Designing a minibinder for an Actinomycetes tail assembly chaperone

Target, the tail assembly chaperone: MSNPSETVSLRVDPDVLTIGDLEDFEEVVGAAIYDVLSPRPVIGPDGKKVLDEKGRPELETKIPTKALKALIWITQRSEKPGFSLEDARNVRVSALELVGSQDGPGNDEKQNA

Starting binder: NAYVLDEDGSVSVRMTRDAAEAIEREAIRQAGGGSLLRRLLYFAFNNLRYVLREYMEMLRAAQ

In silico complex, binder last:
């Protein structure tokens, strides 16, 4: 059962972001949003790319916690103008709800690893 | 599990090439022939949704 009165929305829809939102993300995080959130090759302990069974680099996406904070901030402040970075810092992860996607449940092409 | 909680507090999710390609294909579709920046943002946010959906569901199940 959802808990709408305590839910904090994390809007995952780029069409509602402003250039200022992108700039503010960069200032908080130290890197552009599309650099932070993009998949990158996995580097093994030998310093070389980890390869999948077809010889291609395995990928990972790594989300720093401060990136999550910045995203909460820029998405919440559009609805709550006084919402601060400190407010975003105090949001419980369990209270987050992804909003702004029109995707159905899960990906159509589920992975079998 | 498809993700790992790193020592620096980051959430990491390993992704198959098939998953990454599907996410990129969807981003191209969502951008609808728009600018490169628009494609990059959709790709980034689709990636975020993939990672956070797995992570948040795990956390909610744990407590």
């Amino acid at each position: 059962m959802s808990n709408p009165s305590e839910t904090v929305s994390l809007r995952v829809d780029p069409d509602v972001l402003t250039i200022g939102d992108l700039e503010d993300f960069e200032e908080v995080v130290g890197a552009a949003i599309y650099d932070v959130l993009s998949p990158r090759p996995v580097i093994g302990p030998d310093g070389k790319k980890v390869l999948d069974e077809k010889g291609r680099p395995e990928l990972e996406t790594k989300i720093p916690t401060k990136a999550l904070k910045a995203l909460i901030w820029i998405t919440q402040r559009s609805e709550k103008p006084g919402f601060s970075l400190e407010d975003a810092r105090n949001v419980r992860v369990s209270a987050l709800e992804l909003v702004g996607s029109q995707d159905g449940p899960g990906n159509d092409e589920k992975q079998n690893a | 599990n498809a993700y790992v909680l790193d020592e620096d507090g980051s959430v990491s999710v390993r992704m198959t090439r098939d998953a990454a390609e599907a996410i990129e294909r969807e981003a191209i579709r969502q951008a609808g022939g728009g600018s490169l920046l628009r494609r990059l943002l959709y790709f980034a946010f689709n990636n975020l949704r993939y990672v956070l959906r797995e992570y948040m569901e795990m956390l909610r199940a744990a407590q």

Every structure, gain, loss and neutral effect described here is a computational estimate, not a measurement.

The starting binder is the first parent sequence, replaced only when a mutant improves on it. Its Val13 hydrogen-bonds backbone to backbone with target Thr61, Arg49 meets target Ser101 and Asp103, Tyr55 grazes target Val93, and Met56 rests on target Leu96 and Leu98. What happens with threonine in place of Val13, glutamate in place of Arg49, valine in place of Tyr55 and leucine in place of Met56?

Prediction: Binding stays about the same. Thr13 keeps the backbone bond and Val55 loses touch. Glu49 trades the Asp103 salt bridge for target Leu98, while Leu56 shifts to target Val93.

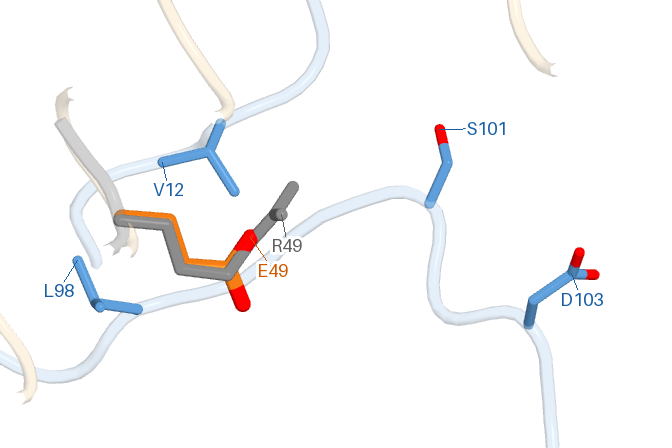
Glutamate in place of Arg49 near target Leu98, Ser101 and Asp103, with the old side chain gray, the new one orange and target residues blue. The close-ups each come from a single predicted structure, whose polar contacts are dashed; the text follows the consensus of the predictions, so the two can differ.

Binder Val11 pairs its backbone with target Ile63, while Ala19 has no steady partner. How does a mutant fare with isoleucine in place of Val11 and arginine in place of Ala19?

Prediction: It is a better predicted binder and becomes the parent sequence. Ile11 keeps the pairing and Arg19 finds no steady partner, so the contacts leave the gain unexplained.

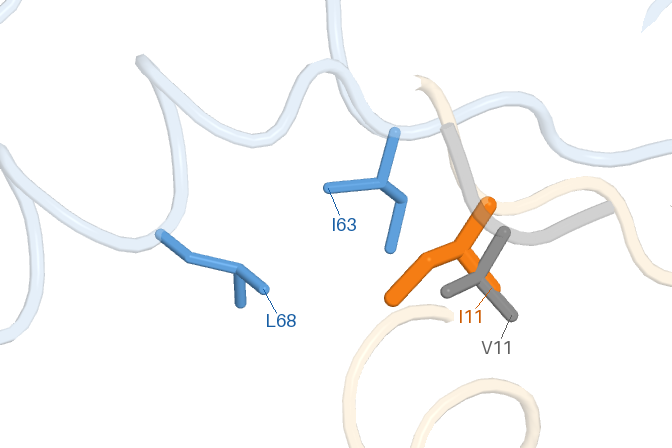
Isoleucine in place of Val11, with target Ile63 and Leu68.

Binder Ala20 brushes target Pro39 and Leu59, Tyr42 meets target Pro14 and Asp15, Val51 lies against target Thr61 and Ile63, and Met56 touches target Leu96. What follows from asparagine in place of Ala20, leucine in place of Tyr42, proline in place of Val51 and alanine in place of Met56?

Prediction: The changes are predicted to weaken binding greatly, and the binder cannot be placed reliably. Proline lacks the backbone hydrogen that a helix needs, making Pro51, inside the second helix, the leading suspect.

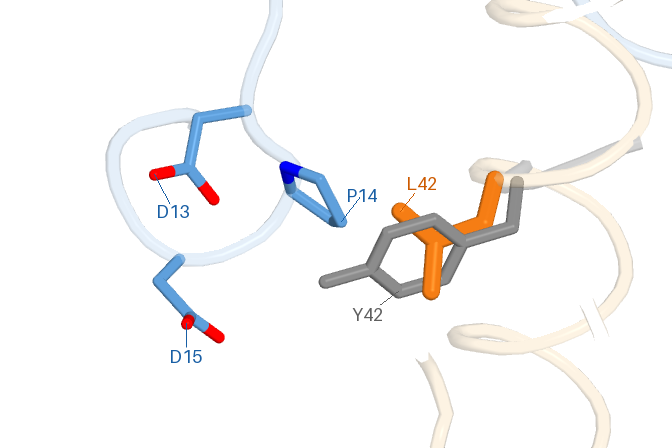
Leucine in place of Tyr42, with target Asp13, Pro14 and Asp15.

Binder Ser12 touches target Lys62, Glu26 has no lasting contact, and Leu40 leans on target Tyr34. What about leucine in place of Ser12, arginine in place of Glu26 and lysine in place of Leu40?

Prediction: The mutant is favored by the calculation, and all three changes are kept. Leu12 spans target Glu60 and Lys62, Lys40 stays on Tyr34, and Arg26 forms salt bridges with target Asp108 and Glu109. Broader packing and complementary charge may both contribute.

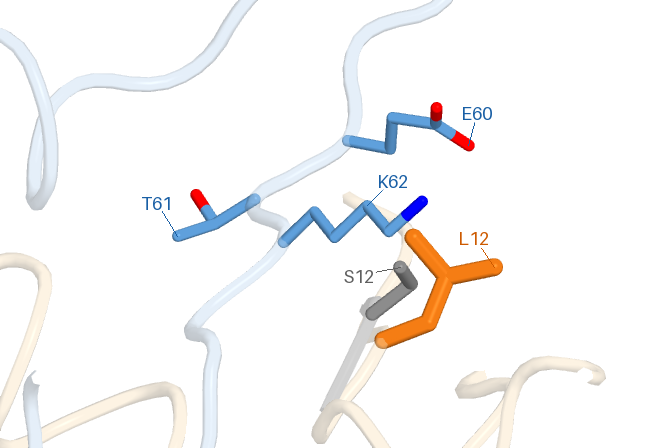
Leucine in place of Ser12, with target Glu60, Thr61 and Lys62.

Binder Ala2 has no steady contact, Thr16 skims target Leu59, Arg17 lies against target Arg56 and Leu59, and Tyr55 touches target Val93. What is the effect of proline in place of Ala2, serine in place of Thr16, methionine in place of Arg17 and tryptophan in place of Tyr55?

Prediction: This mutant is predicted to bind far more tightly and takes over as the parent sequence. Met17 adds target Pro57 and removes a positive charge beside Arg56, while Trp55 reaches target Leu68 as well as Val93. Both plausibly help, though neither is tested alone. Pro2 and Ser16 add no contacts, but binder Tyr3 and Leu5 settle on target Val93 and Thr65, respectively.

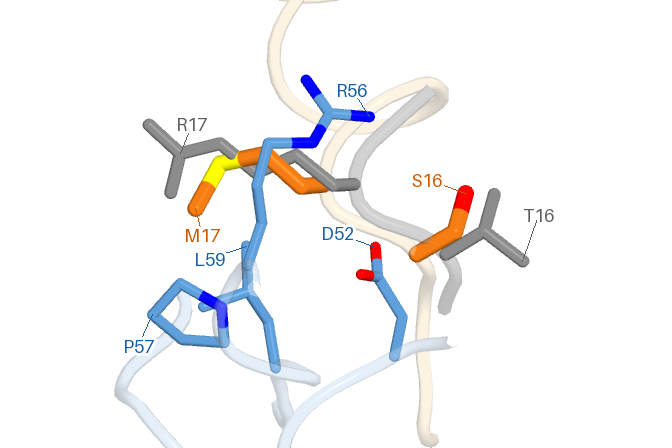
Methionine in place of Arg17 and serine in place of Thr16, with target Arg56, Pro57 and Leu59.

Binder Val13 pairs with target Thr61, Phe43 covers target Pro39, and Leu48 nestles among target Val12, Leu37 and Leu71. What comes of isoleucine in place of Val13, isoleucine in place of Phe43 and methionine in place of Leu48?

Prediction: Predicted affinity holds roughly level. Ile13 and Met48 preserve the old contacts, as suits similar hydrophobic side chains. Ile43 leaves Pro39, a contact that appears dispensable here.

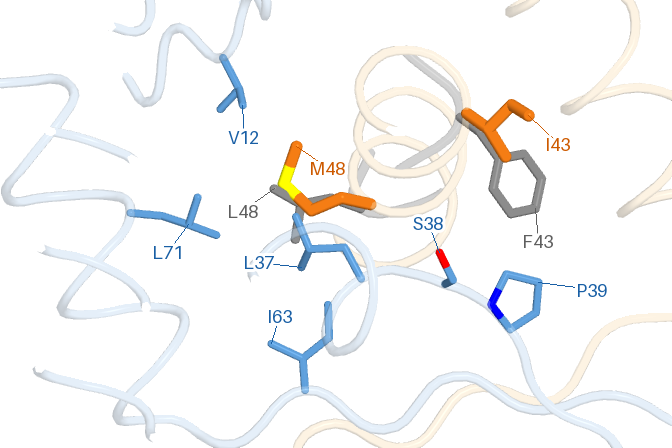
Methionine in place of Leu48 and isoleucine in place of Phe43, with target Val12, Leu37, Pro39 and Leu71.

Binder Asp8 forms a salt bridge with target Lys62, Leu12 spans target Glu60 and Lys62, Arg49 meets target Val12 and Gly100, and Leu52 touches target Leu68 and Leu98. What results from asparagine in place of Asp8, arginine in place of Leu12, lysine in place of Arg49 and tryptophan in place of Leu52?

Prediction: The calculation finds little difference. The salt bridges to Lys62 vanish and Lys49 only grazes Leu98, but Arg12 pairs with Glu60 and Trp52 adds target Leu96. Gains may offset losses.

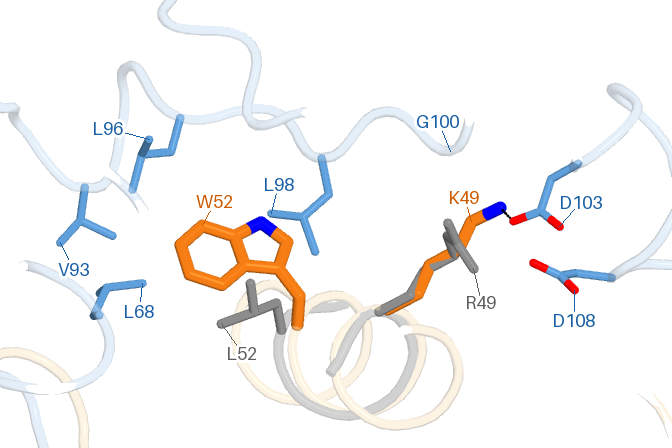
Lysine in place of Arg49 and tryptophan in place of Leu52, with target Leu68, Leu96, Leu98 and Gly100.

Binder Leu12 rests on target Glu60 and Lys62, and Met17 on target Arg56, Pro57 and Leu59. What does serine in place of Leu12 do, together with leucine in place of Met17?

Prediction: Binding is essentially unchanged. Ser12 makes only glancing contact and Leu17 retains just Arg56, so the fuller packing seems unnecessary in this parent sequence.

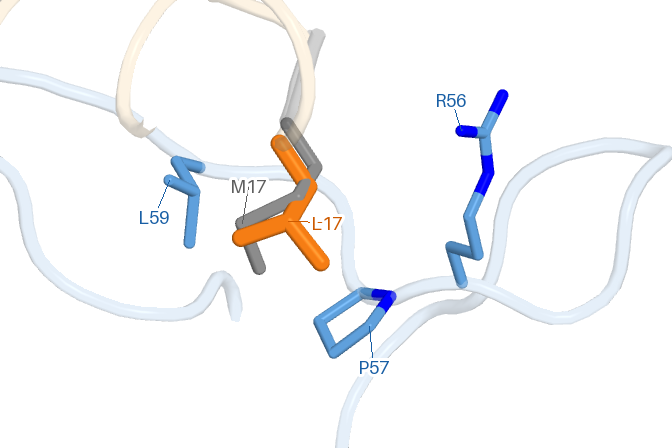
Leucine in place of Met17, with target Arg56, Pro57 and Leu59.

Binder Arg14 touches target Val42 and forms a salt bridge with target Glu58, Ala22 has no steady partner, Arg26 now pairs with target Asp103, and Lys40 rests on target Tyr34. What if the mutant has leucine in place of Arg14, tyrosine in place of Ala22, aspartate in place of Arg26 and isoleucine in place of Lys40?

Prediction: Predicted affinity falls. Leu14 moves to target Glu60, Tyr22 hydrogen-bonds to the backbone of target Gly106, and Ile40 stays on Tyr34. Both arginines' salt bridges are gone, and losing charge pairing with this acidic target may be the cost.

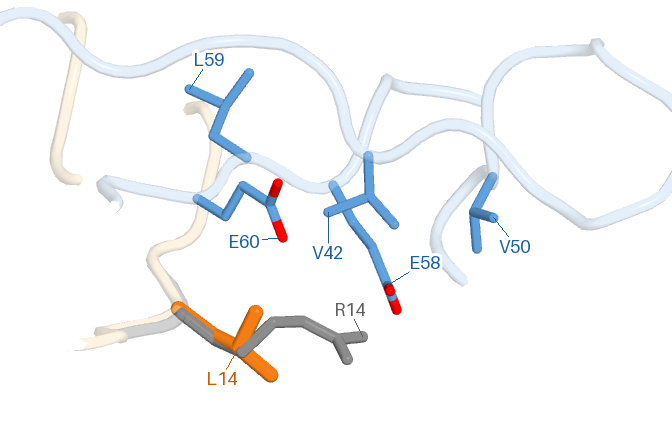
Leucine in place of Arg14, with target Val42, Glu58 and Glu60.

Binder Ala44 sits against target Tyr34 and Leu37, and Leu52 against target Leu68 and Leu98. How does the calculation judge leucine in place of Ala44 and phenylalanine in place of Leu52?

Prediction: It rates the mutant about equal to the parent sequence. Leu44 adds target Ser38 and Phe52 swaps Leu68 for target Leu96, but nearby helix contacts fade. The extra bulk seems merely to redistribute packing.

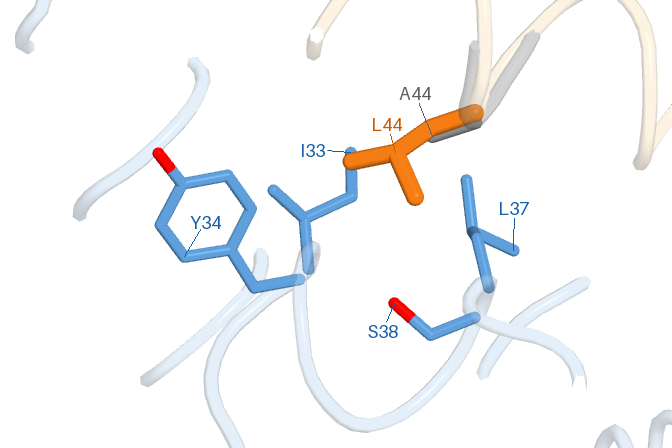
Leucine in place of Ala44, with target Tyr34, Leu37 and Ser38.

With binder Phe43 on target Pro39 and Leu52 on target Leu68 and Leu98, what should we expect from tryptophan in place of Phe43 and valine in place of Leu52?

Prediction: The pair is predicted to weaken binding. Trp43 adds target Ser38, whereas Val52 retains only Leu98. Valine may be too short for this hydrophobic patch and is less suited to a helix, though the tryptophan could share the blame.

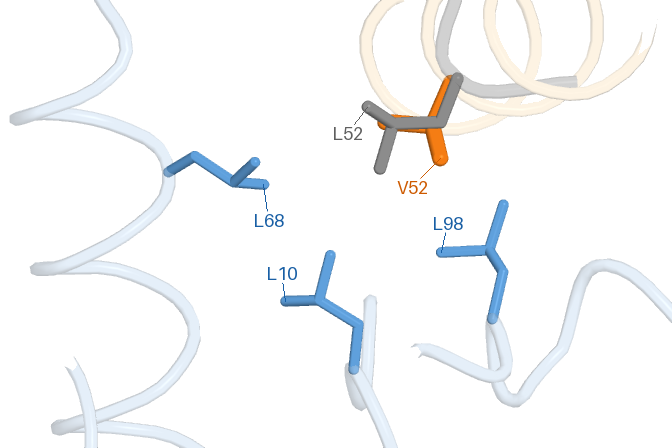
Valine in place of Leu52, with target Leu10, Leu68 and Leu98.

Binder Ser10 touches target Lys62, Ser16 skims target Leu59, Arg26 pairs with target Asp103, and Trp55 spans target Leu68 and Val93. What happens with valine in place of Ser10, leucine in place of Ser16, threonine in place of Arg26 and phenylalanine in place of Trp55?

Prediction: This is a poorer predicted binder. Val10 adds target Ile63 and Pro64, but Leu16 and Thr26 make only faint contact, and Phe55 misses Leu68. Binder Asp6 and Asp8 also release Lys62. These losses apparently outweigh the added packing.

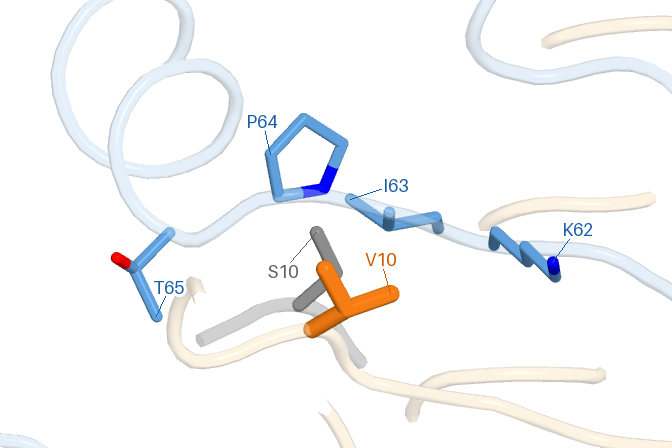
Valine in place of Ser10, with target Lys62, Ile63 and Pro64.

Binder Ile11 and Val13 pair with the backbones of target Ile63 and Thr61, respectively, and Phe43 covers target Pro39. What follows from arginine in place of Ile11, isoleucine in place of Val13 and histidine in place of Phe43?

Prediction: Predicted affinity falls sharply. Arg11 loses the backbone bond, Ile13 keeps its own, and His43 only brushes the target. Since Ile13 and loss of the Pro39 contact are tolerated in an earlier mutant, the likeliest cause is a charged side chain disturbing the strand beside hydrophobic Ile63.

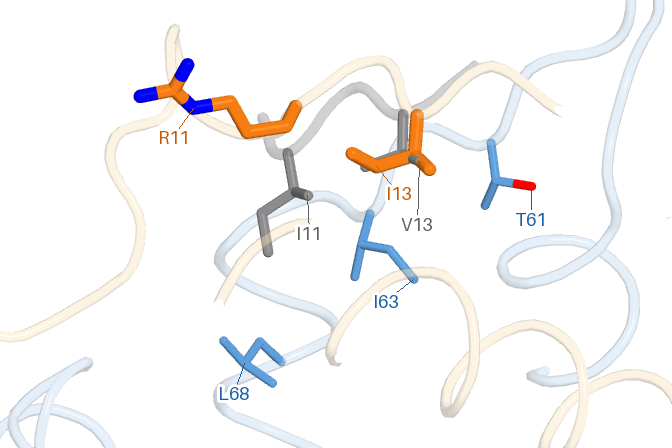
Arginine in place of Ile11 and isoleucine in place of Val13, with target Thr61, Ile63 and Leu68.

Binder Ala44 faces target Tyr34 and Leu37, Val51 faces target Thr61 and Ile63, and Leu52 faces target Leu68 and Leu98. What about isoleucine in place of Ala44, alanine in place of Val51 and phenylalanine in place of Leu52?

Prediction: The mutant is disfavored by the calculation. Ile44 adds target Ile33, Ala51 loses Ile63, and Phe52 again shifts to target Leu96. Phe52 is tolerated alongside Leu44, which points toward crowding by the branched Ile44 or a gap left by Ala51.

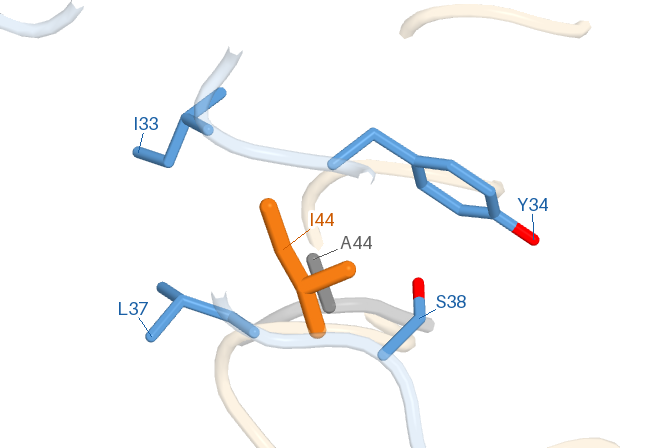
Isoleucine in place of Ala44, with target Ile33, Tyr34 and Leu37.

Binder Ile11 pairs with target Ile63, Glu21 grazes target Arg56, Tyr42 meets target Pro14 and Asp15, and Arg49 meets target Val12 and Gly100. What comes of arginine in place of Ile11, lysine in place of Glu21, phenylalanine in place of Tyr42 and lysine in place of Arg49?

Prediction: The mutant is predicted to bind much more weakly. Lys49 gains a salt bridge with target Asp103, but Lys21 loses touch and Phe42 lacks the hydroxyl that bonds to Asp15. Arg11 again loses the backbone pairing, strengthening the case against it.

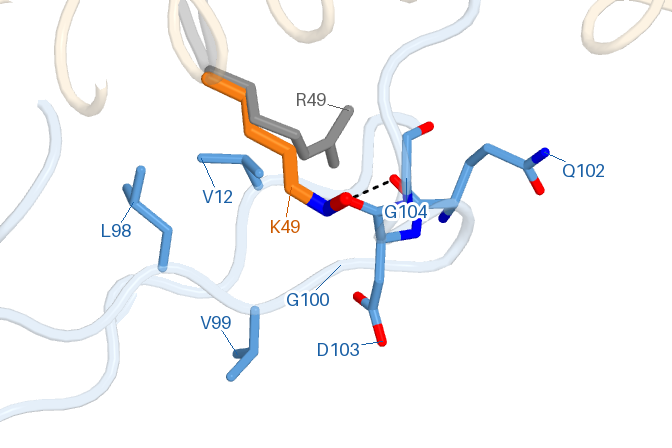
Lysine in place of Arg49, with target Val12, Leu98, Gly100 and Asp103.

Binder Leu12 lies on target Glu60 and Lys62, Tyr42 on target Pro14 and Asp15, and Arg49 on target Val12 and Gly100. What is the effect of proline in place of Leu12, valine in place of Tyr42 and tyrosine in place of Arg49?

Prediction: There is no clear shift in binding. Pro12 and Val42 make only light contact, while Tyr49 settles against target Val12 and Leu98. Its ring may compensate, or these positions may simply be permissive.

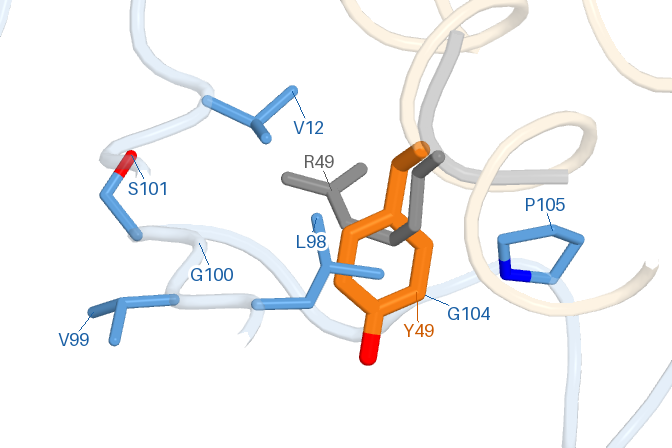
Tyrosine in place of Arg49, with target Val12, Leu98 and Gly100.

Binder Met17 touches target Arg56, Pro57 and Leu59, and Arg26 pairs with target Asp103. How does a mutant fare with leucine in place of Met17 and glutamate in place of Arg26?

Prediction: It roughly matches the parent sequence. Leu17 keeps only Arg56, and Glu26 has no steady partner. The Arg26 salt bridge thus looks expendable, which shifts suspicion for the earlier loss of both arginines toward Arg14.

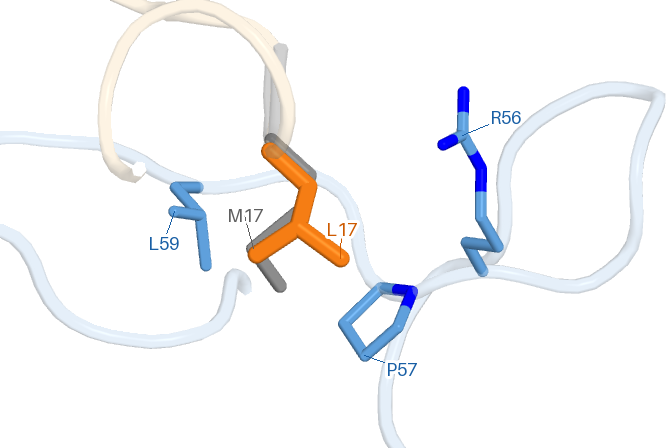
Leucine in place of Met17, with target Arg56, Pro57 and Leu59.

Binder Asp6 forms a salt bridge with target Lys62, and Trp55 spans target Leu68 and Val93. What results from glutamate in place of Asp6 and phenylalanine in place of Trp55?

Prediction: The changes are predicted to weaken binding. Glu6 loses Lys62, Phe55 misses Leu68, and binder Tyr3, Leu5 and Asp8 lose contacts too. Both Phe55 mutants are disfavored, whereas another mutant tolerates losing the Lys62 salt bridges, so the smaller ring is the likelier cause.

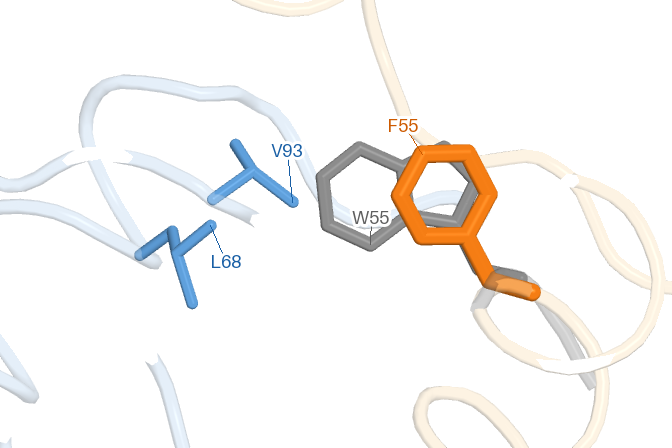
Phenylalanine in place of Trp55, with target Leu68 and Val93.

The best design is the parent sequence carrying Pro2, Ile11, Leu12, Ser16, Met17, Arg19, Arg26, Lys40 and Trp55. It is a far better predicted binder than the starting design, and its interface is modelled with confidence.

Final binder: NPYVLDEDGSILVRMSMDRAEAIERRAIRQAGGGSLLRRKLYFAFNNLRYVLREWMEMLRAAQ

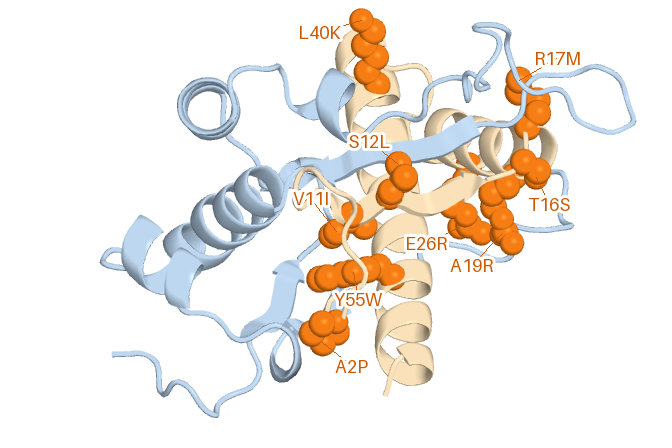
The final complex, with the target pale blue, the binder pale orange and side chains that differ from the start as orange spheres.

The predictions favor a binder that lays a strand along the target and packs a helix beside it. Binder positions 11, 13 and 15 pair with the backbones of target Ile63, Thr61 and Leu59, and position 11 does best with a branched hydrophobic side chain. Arginine at 14, facing target Glu58, seems worth keeping, as does an uncharged residue at 17 beside target Arg56.

On the helix, binder Phe45, never varied, and leucine or methionine at 48 fill the hydrophobic surface around target Val12, Leu37 and Leu71. The calculation favors valine at 51, leucine or something larger at 52, and tryptophan at 55 to reach both target Leu68 and Val93. Binder positions 12, 26, 42 and 49 appear more forgiving. Although no change is tested alone, the predictions argue against arginine at 11, proline within this helix, isoleucine at 44 combined with alanine at 51, and shrinking the side chains at 52 or 55.